# Mutating a minibinder against bacteriohemerythrin

The binder covers a mostly helical surface of bacteriohemerythrin, a bacterial protein, where aromatic and aliphatic side chains lie among charged and polar ones. Every structure, contact and binding outcome described here is computed rather than measured.

Target sequence: MQQKYINWDEKFSVHVEIIDSQHKKLFESINTLLQLMEKEIIIEDLEEILDDMFDYFDYHFSSEEKLIKKHPEFEHHRQRHLEFINNVKEYNNKFLAKDPEIIAEKMFVFLSEWLQNHILREDRYSFDYLQKHNLLKDEA

Starting binder, 66 residues: QDDDFEDDIDELAMQLAFNVEDEEDYEELLERAEYILEEYPDDDDEEGIELLEDFIDQLREIIARR

Structure prediction before any mutation:
């Protein structure tokens, strides 16, 4: 029984095209871990995929933060982004030498659950509030 | 309340990635996830329940392969 690909669905939309596009890219990037697991994993390939993905998360968070900074709970939302980045930076140094298939599997579950939960719980809430209060005009 | 649940899913995912190494750790995490699902505070939160159920299913598959 293998992990299943995560698929974009309209429920993940925040109704801001550039952010939805970046979320779709993240779904694709996370799914690449499953593709890598279909055969013998080379540690250097896993390292490259994770490094590129974490750089893109950082880029994506910066894009989001520019749009949501007028939200009353912006600091809470930004803190969730910082927690994620700090955790993934500490991960790279500790685990790469052990079992790359276990690492890829654990990272897939972590990234897929974290991203989906964050979009559904933080992003949609933040963008819905900003849209209702007309605080997105400069960025849309 | 909603903040507590959101922390639980994120915490479970982070525990799996960064803190679980042996079979006892996996089993303890699974028991914790199942307890959180059983005690889930908001029955109307279908999206949160689905994510937690997906996590439990994936964790069971990891355990079965170990």
């Amino acid at each position: 029984m293998q992990q299943k690909y995560i698929n974009w669905d309209e429920k993940f939309s925040v109704h801001v095209e550039i952010i939805d596009s970046q979320h779709k890219k993240l779904f694709e990037s996370i799914n690449t871990l499953l593709q890598l697991m279909e055969k013998e994993i080379i540690i250097e390939d896993l390292e490259e995929i994770l490094d590129d993905m974490f750089d893109y998360f950082d880029y994506h968070f910066s894009s989001e933060e520019k749009l949501i900074k007028k939200h009353p709970e912006f600091e809470h939302h930004r803190q969730r982004h910082l927690e994620f980045i700090n955790n993934v930076k500490e991960y790279n140094n500790k685990f790469l030498a052990k079992d790359p298939e276990i690492i890829a599997e654990k990272m897939f579950v972590f990234l897929s659950e974290w991203l989906q939960n964050h979009i559904l719980r933080e992003d949609r809430y933040s963008f819905d509030y900003l849209q209702k209060h007309n605080l997105l005009k400069d960025e849309a | 309340q909603d903040d507590d649940f959101e922390d639980d899913i994120d915490e479970l995912a982070m525990q799996l990635a960064f803190n679980v190494e042996d079979e006892e750790d996996y089993e303890e995490l699974l028991e914790r996830a199942e307890y959180i699902l059983e005690e889930y505070p908001d029955d109307d939160d279908e999206e949160g329940i689905e994510l937690l159920e997906d996590f439990i299913d994936q964790l069971r598959e990891i355990i079965a392969r170990r």

The binder meets the target mainly through its helices 1 and 3, around target Val109, Phe110, Glu113 and Asn117. Mutations always refer to the binder, and the residues they contact belong to the target. Each mutant is made from and compared with the baseline, the best design so far, which changes only when a mutant improves on it.

## E6Y, G48E and F55H

Problem: Glu6 in helix 1 rests against target Arg121. In helix 3, Gly48 grazes Arg121, while Phe55 contacts Val109 and Glu113. In what direction, if any, would E6Y, G48E and F55H move predicted binding?

Solution: Sharply downward. The mutant cannot be placed reliably on the target. Polar histidine may cover Val109 poorly, but any of the three mutations could be responsible.

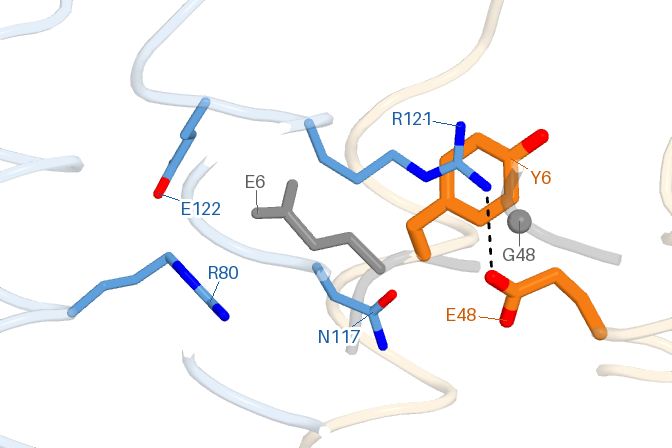
E6Y and G48E near target Asn117 and Arg121, with old side chains gray, new ones orange and target residues blue. These views use one predicted model apiece and draw its polar contacts as dashes; the description keeps to bonds found in a majority of the models.

## E47D

Problem: Glu47 in helix 3 touches target Leu120 and forms a salt bridge with Arg124. Evaluate E47D: is it predicted to be better, worse or equivalent?

Solution: About equivalent, so Glu47 stays. The shorter Asp47 keeps Leu120 and pairs with Lys11 instead, suggesting that one salt bridge substitutes for the other.

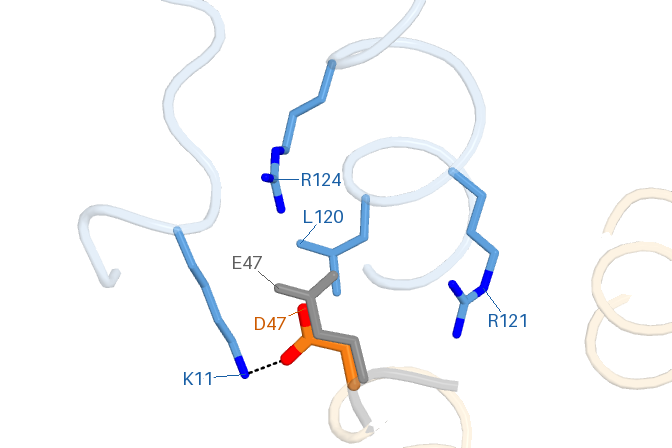
E47D with target Lys11, Leu120 and Arg124.

## L16M, L51E and E61K

Problem: Leu16 in helix 1 contacts target Lys106 and Val109. In helix 3, Leu51 meets Gln116 and Asn117, and Glu61 meets Met1. Should L16M, L51E and E61K keep, gain or lose binding?

Solution: A large loss is expected, and no dependable complex emerges. Putting an acid at position 51, near target Glu113, is a plausible cause, though it is not tested alone.

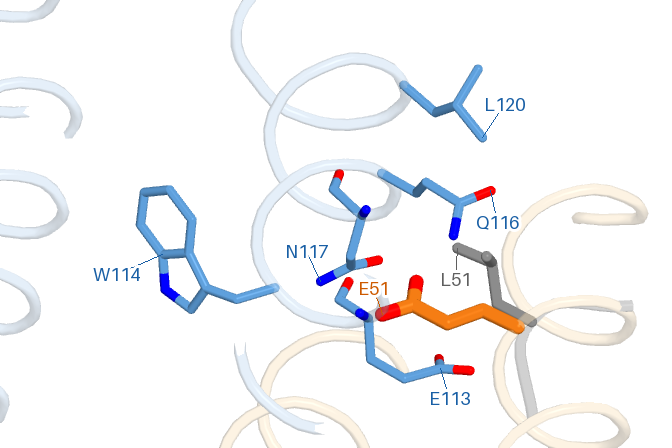
L51E laid onto the baseline's pose, near target Glu113, Gln116 and Asn117.

## I9F, E50L and R66Q

Problem: Ile9 in helix 1 touches target Asn117, Glu50 in helix 3 pairs with Lys11, and terminal Arg66 touches Ile102. Would one anticipate weaker binding from I9F, E50L and R66Q?

Solution: Yes, much weaker binding is predicted. Phe9 adds contact with Glu113, but Leu50 and Gln66 find no steady partners. Those losses, including a salt bridge, may outweigh the added packing.

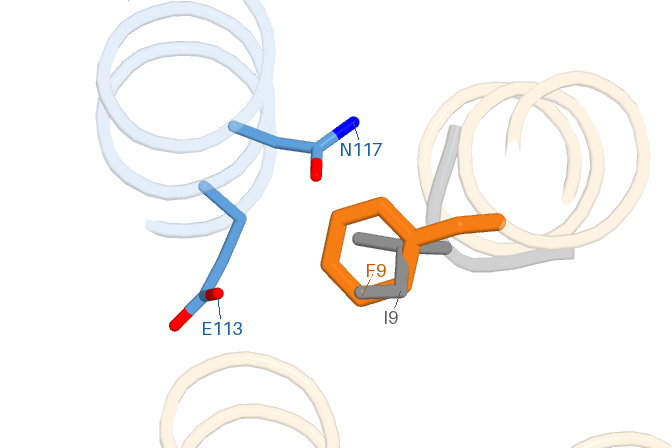
I9F beside target Glu113 and Asn117.

## L16F, V20A and I62F

Problem: Leu16 lies against target Lys106 and Val109. Both it and Val20, in the following loop, make backbone hydrogen bonds with Lys106. Ile62 in helix 3 touches Glu105. Are L16F, V20A and I62F a predicted improvement?

Solution: Yes, and all three enter the baseline. Phe16 and Ala20 preserve the old contacts, Phe62 also reaches Ile102, and binder Tyr26 gains a hydrogen bond to Lys106. The rings may bury more nonpolar surface, although no single mutation can claim the credit.

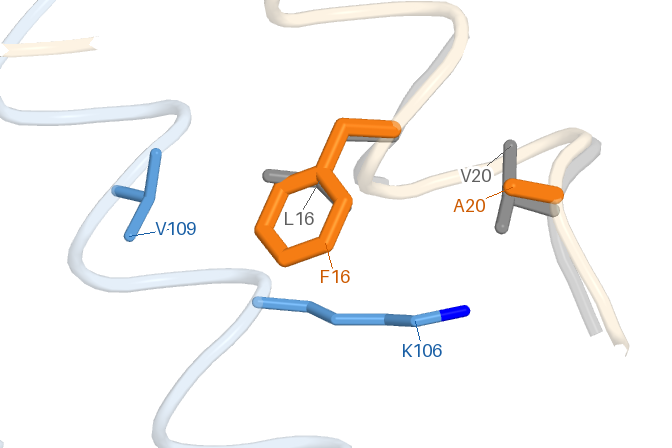
L16F and V20A with target Lys106 and Val109.

## A13G, E61S and F62Y

Problem: Ala13 in helix 1 sits against target Phe110, Glu61 brushes Gln2, and Phe62 contacts Ile102 and Glu105. Are A13G, E61S and F62Y bad news for binding?

Solution: Yes, predicted binding suffers. Gly13 hardly reaches Phe110, Ser61 has no lasting contact, and Tyr62 trades Ile102 for Lys106. Glycine removes a methyl group and tends to loosen helices, which may contribute.

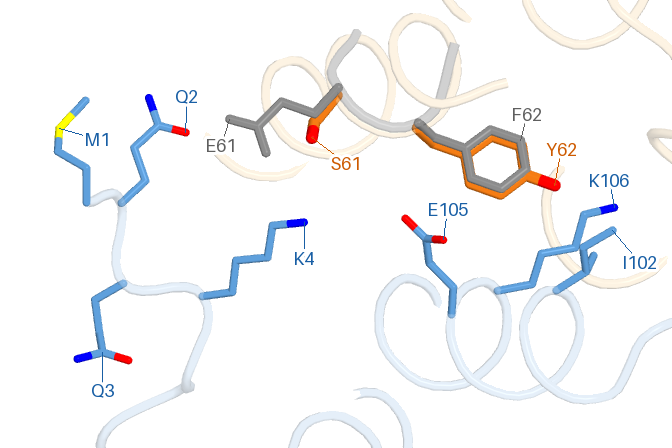
F62Y and E61S near target Gln2, Ile102, Glu105 and Lys106.

## Q58T

Problem: Gln58 in helix 3 touches target Val109 and hydrogen-bonds to Glu113. Which way, if any, does Q58T move computed binding?

Solution: Downward. Thr58 retains Val109 but drops the hydrogen bond, and binder Phe62 loses Ile102. Threonine's short, branched side chain may fit this helical position poorly.

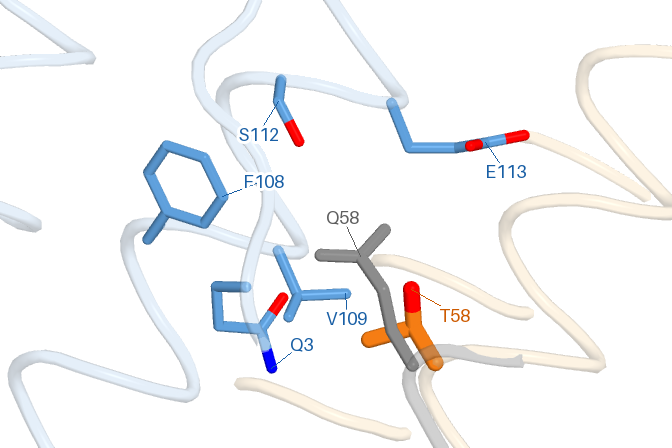
Q58T with target Gln3, Val109 and Glu113.

## A17F and F62I

Problem: Ala17 in helix 1 contacts target Lys106 and Phe110, while Phe62 contacts Ile102 and Glu105. Do A17F and F62I give a better, worse or equivalent binder?

Solution: A far worse one, by prediction. Phe17 adds Val88, Tyr91 and Met107, but binder Phe18 loses Met107 and Phe110, and Ile62 gives up Ile102. Crowding by the new ring, reduced packing at position 62, or both may be responsible.

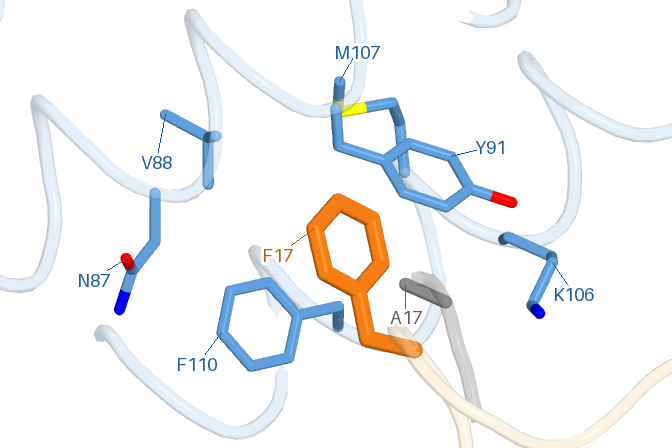
A17F among target Val88, Tyr91, Met107 and Phe110.

## Q58S

Problem: Gln58 still touches target Val109 and hydrogen-bonds to Glu113. Is Q58S expected to keep, gain or lose binding?

Solution: It is expected to keep it, and Gln58 stays. Ser58 retains Val109 and hydrogen-bonds to Gln3. This replacement bonding, which threonine does not show, may explain why the smaller serine is tolerated.

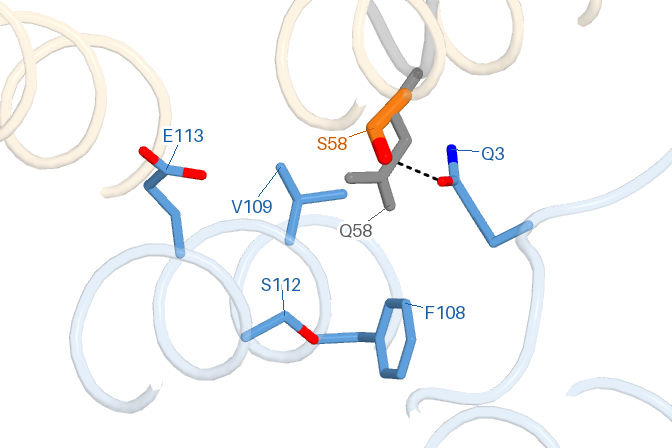
Q58S with target Gln3, Val109 and Glu113.

## A17L and L51K

Problem: Ala17 meets target Lys106 and Phe110, and Leu51 lies against Gln116 and Asn117. Would one anticipate A17L with L51K binding less well than the baseline?

Solution: Yes, weaker binding is predicted. Leu17 adds Tyr91 and Met107, while binder Phe18 loses Met107 and Phe110. Lys51 leaves Gln116 but forms a salt bridge with Glu113 and a hydrogen bond to Asn117. These contacts alone do not explain the decline.

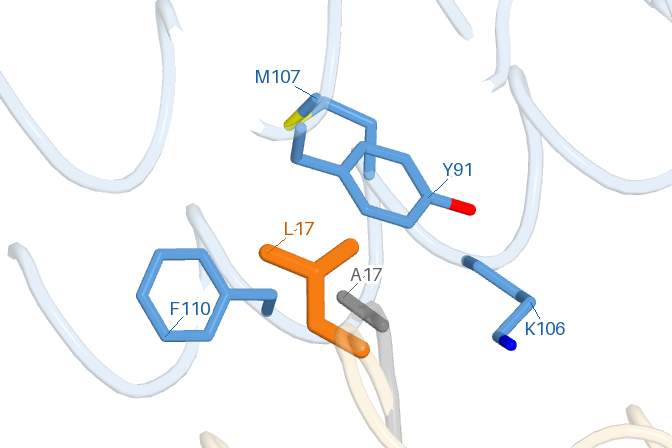
A17L among target Tyr91, Lys106, Met107 and Phe110.

## A17L

Problem: Ala17 offers only a methyl side chain to target Lys106 and Phe110. Is A17L alone predicted to improve on the baseline?

Solution: Yes, and it is carried forward. Leu17 adds Tyr91, Met107 and a backbone hydrogen bond with Lys106. It probably fills a hydrophobic hollow well enough to offset binder Phe18 losing Met107 and Phe110. The comparison also identifies L51K as the previous mutant's liability, perhaps because partly burying a charge costs more than its salt bridge returns.

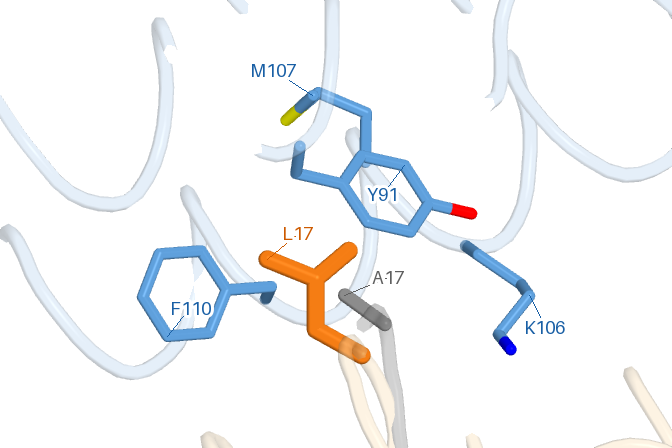
A17L with target Tyr91, Lys106, Met107 and Phe110.

## Q58L and R65E

Problem: Gln58 now contacts target Gln3 and Val109, with a backbone hydrogen bond to Gln3. Arg65 in helix 3 pairs with Glu105. Do Q58L and R65E spell trouble?

Solution: Yes, modelled binding falls steeply. Leu58 keeps only Val109, and Glu65 puts a negative charge beside Glu105. Repulsion and the lost Gln3 contacts could both contribute.

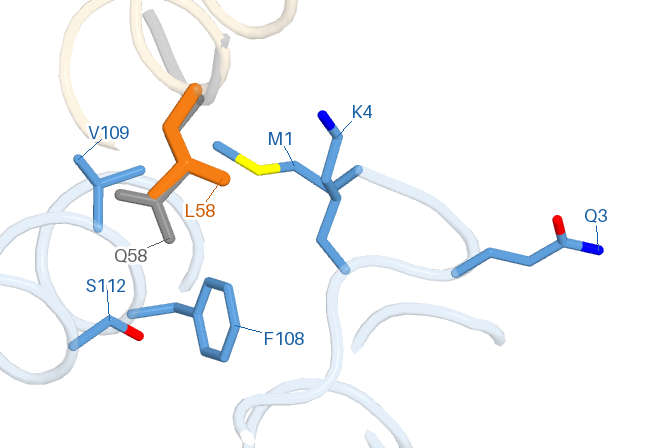
Q58L near target Gln3 and Val109.

## E6A, D10E and E47D

Problem: Glu6 grazes target Arg121. Asp10 in helix 1 pairs with Arg80, hydrogen-bonds to Asn117 and lies near like-charged Glu113. Glu47 contacts Leu120 and Arg124. In what direction do E6A, D10E and E47D move predicted binding?

Solution: It stays roughly put, and the baseline stands. Ala6 settles against Arg121 and makes a backbone hydrogen bond with Asn117. Glu10 exchanges the old partners for Trp114, and Asp47 keeps both contacts. Gains and losses may cancel.

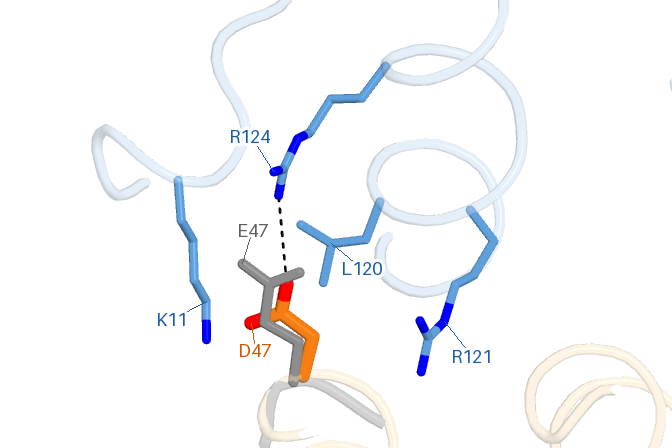
E47D beside target Leu120 and Arg124.

## E6H, I9T and F16M

Problem: Along helix 1, Glu6 brushes target Arg121, Ile9 touches Glu113, and Phe16 meets Lys106 and Val109. Evaluate E6H, I9T and F16M: better, worse or equivalent?

Solution: About equivalent in the prediction, so none is kept. His6 has no steady partner, while Thr9 and Met16 preserve the old contacts. Flexible, nonpolar methionine seems able to stand in for the ring.

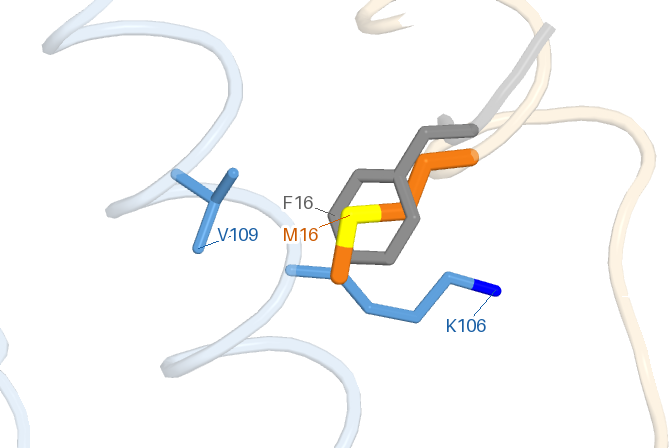
F16M against target Lys106 and Val109.

## E50M, F55L and Q58I

Problem: Along helix 3, Glu50 pairs with target Lys11, Phe55 covers Val109 and Glu113, and Gln58 meets Gln3 and Val109. Should E50M, F55L and Q58I keep, gain or lose binding?

Solution: A severe loss is expected, with no trustworthy binding arrangement to inspect. Removing a charge, a ring and a polar amide together may leave this helix poorly anchored.

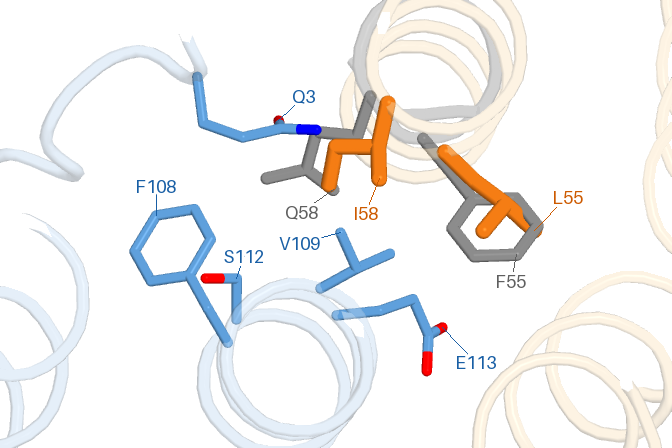
Q58I and F55L laid onto the baseline's pose, near target Gln3, Val109 and Glu113.

## E6A and L17Y

Problem: Glu6 only skims target Arg121, while Leu17 nestles among Tyr91, Lys106, Met107 and Phe110. Would one anticipate weaker binding from E6A and L17Y?

Solution: Yes, the computed binding is weaker. Ala6 again engages Asn117 and Arg121, and Tyr17 adds hydrogen bonds with Tyr91 and Asn92. However, binder Asp10 loses its bond to Asn117, and binder Met14 loses Asn87. The bulky ring may disturb how helix 1 sits.

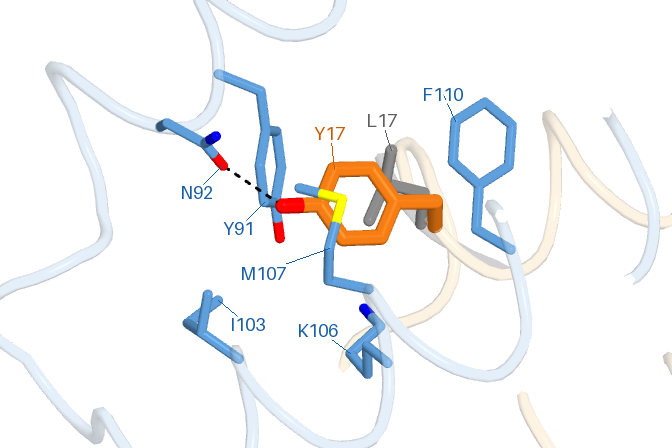
L17Y among target Tyr91, Asn92, Lys106 and Phe110.

## L17F, F62I and R65K

Problem: Leu17 contacts target Tyr91, Lys106, Met107 and Phe110. Phe62 touches Ile102, Glu105 and Lys106, and Arg65 pairs with Glu105. Are L17F, F62I and R65K predicted to be an improvement?

Solution: No, a large step backward. Phe17 adds Val88, Ile62 retains only Glu105, and Lys65 preserves the salt bridge. Phe17 and Ile62 again accompany a steep decline, which casts suspicion on the pair without separating their effects.

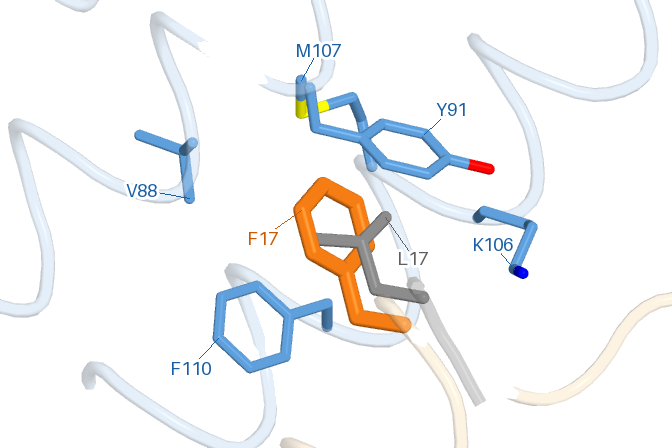
L17F among target Val88, Tyr91, Met107 and Phe110.

## E6A and E61I

Problem: Glu6 grazes target Arg121. Glu61 lies against Met1, Gln2 and Gln3 and hydrogen-bonds to the Gln2 backbone. Are E6A and E61I bad news for binding?

Solution: No, predicted binding rises, and both join the baseline. Ala6 engages Asn117 and Arg121, Ile61 keeps the packing without the hydrogen bond, and binder Asp3 gains a salt bridge with Arg121. Shedding two acids may suit these sites. Neither mutation is isolated, and E6A also appears in mutants that bring no gain.

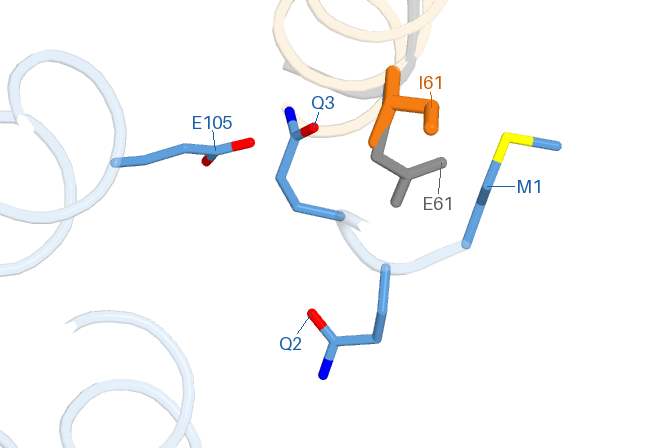
E61I beside target Met1, Gln2 and Gln3.

## D10E, A13D and D57E

Problem: Asp10 now hydrogen-bonds to target Trp114, Ala13 contacts Phe110 and Glu113, and Asp57 in helix 3 has no steady partner. Which way, if any, do D10E, A13D and D57E move predicted binding?

Solution: Downward. Asp13 hydrogen-bonds to the Trp114 backbone and Glu57 pairs with Lys4, but Glu10 merely brushes Asn117, and salt bridges from binder Asp3 to Arg121 and from binder Arg65 to Glu101 disappear. An acid against nonpolar Phe110 and negative Glu113 is probably costly, though its share is unknown.

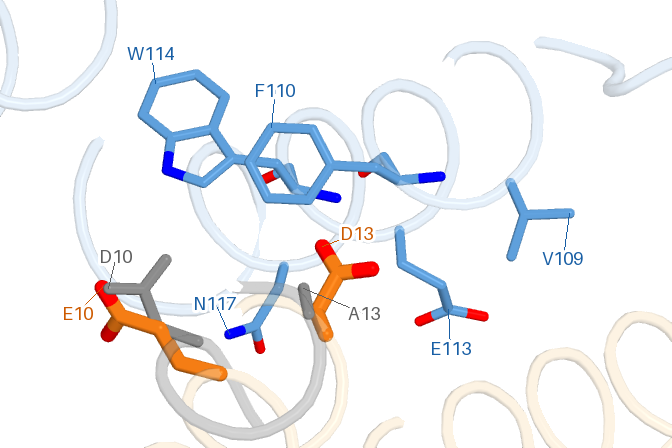
A13D and D10E near target Phe110, Glu113, Trp114 and Asn117.

## The resulting design

The best design carries E6A, L16F, A17L, V20A, E61I and I62F. It is predicted to bind far better than the start, with a confidently modelled interface.

Final sequence: QDDDFADDIDELAMQFLFNAEDEEDYEELLERAEYILEEYPDDDDEEGIELLEDFIDQLRIFIARR

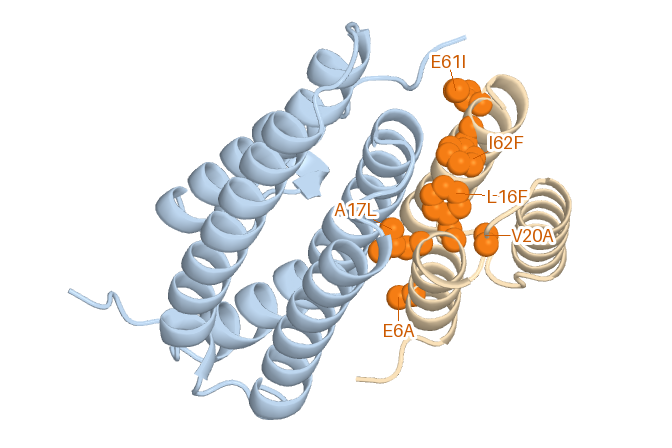
The whole final complex, with the target pale blue, the binder pale orange and side chains that differ from the start as orange spheres.

## What this target wants from a binder

The predictions favor a nonpolar face on helix 1, with binder Ala13, Met14, Phe16, Leu17 and Phe18 covering the region around target Tyr91, Lys106, Val109 and Phe110. Position 17 gives the clearest lesson: leucine beats alanine, whereas every mutant with an aromatic ring there fares worse, always alongside other changes. Position 13 appears to suit alanine, and position 16 accepts phenylalanine or methionine.

On helix 3, the favored design places Leu51 against target Gln116 and Asn117, Phe55 over Val109, Ile61 against the target's N-terminus and Phe62 beside Glu105. Position 58 does best with glutamine or serine, both able to hydrogen-bond with Gln3. At the edges, binder Asp45, Glu47 and Glu50 meet target Arg121, Arg124 and Lys11, while binder Arg65 meets Glu105. Either acid serves at position 47.

The predictions argue against lysine at position 51 and threonine at 58. With less certainty, because the mutations come in groups, they also discourage acids at 13, 51 and 65, glycine at 13, and giving up Glu50, Phe55 or Phe62. They favor side chains that match the size and polarity of their site over those that simply add contacts.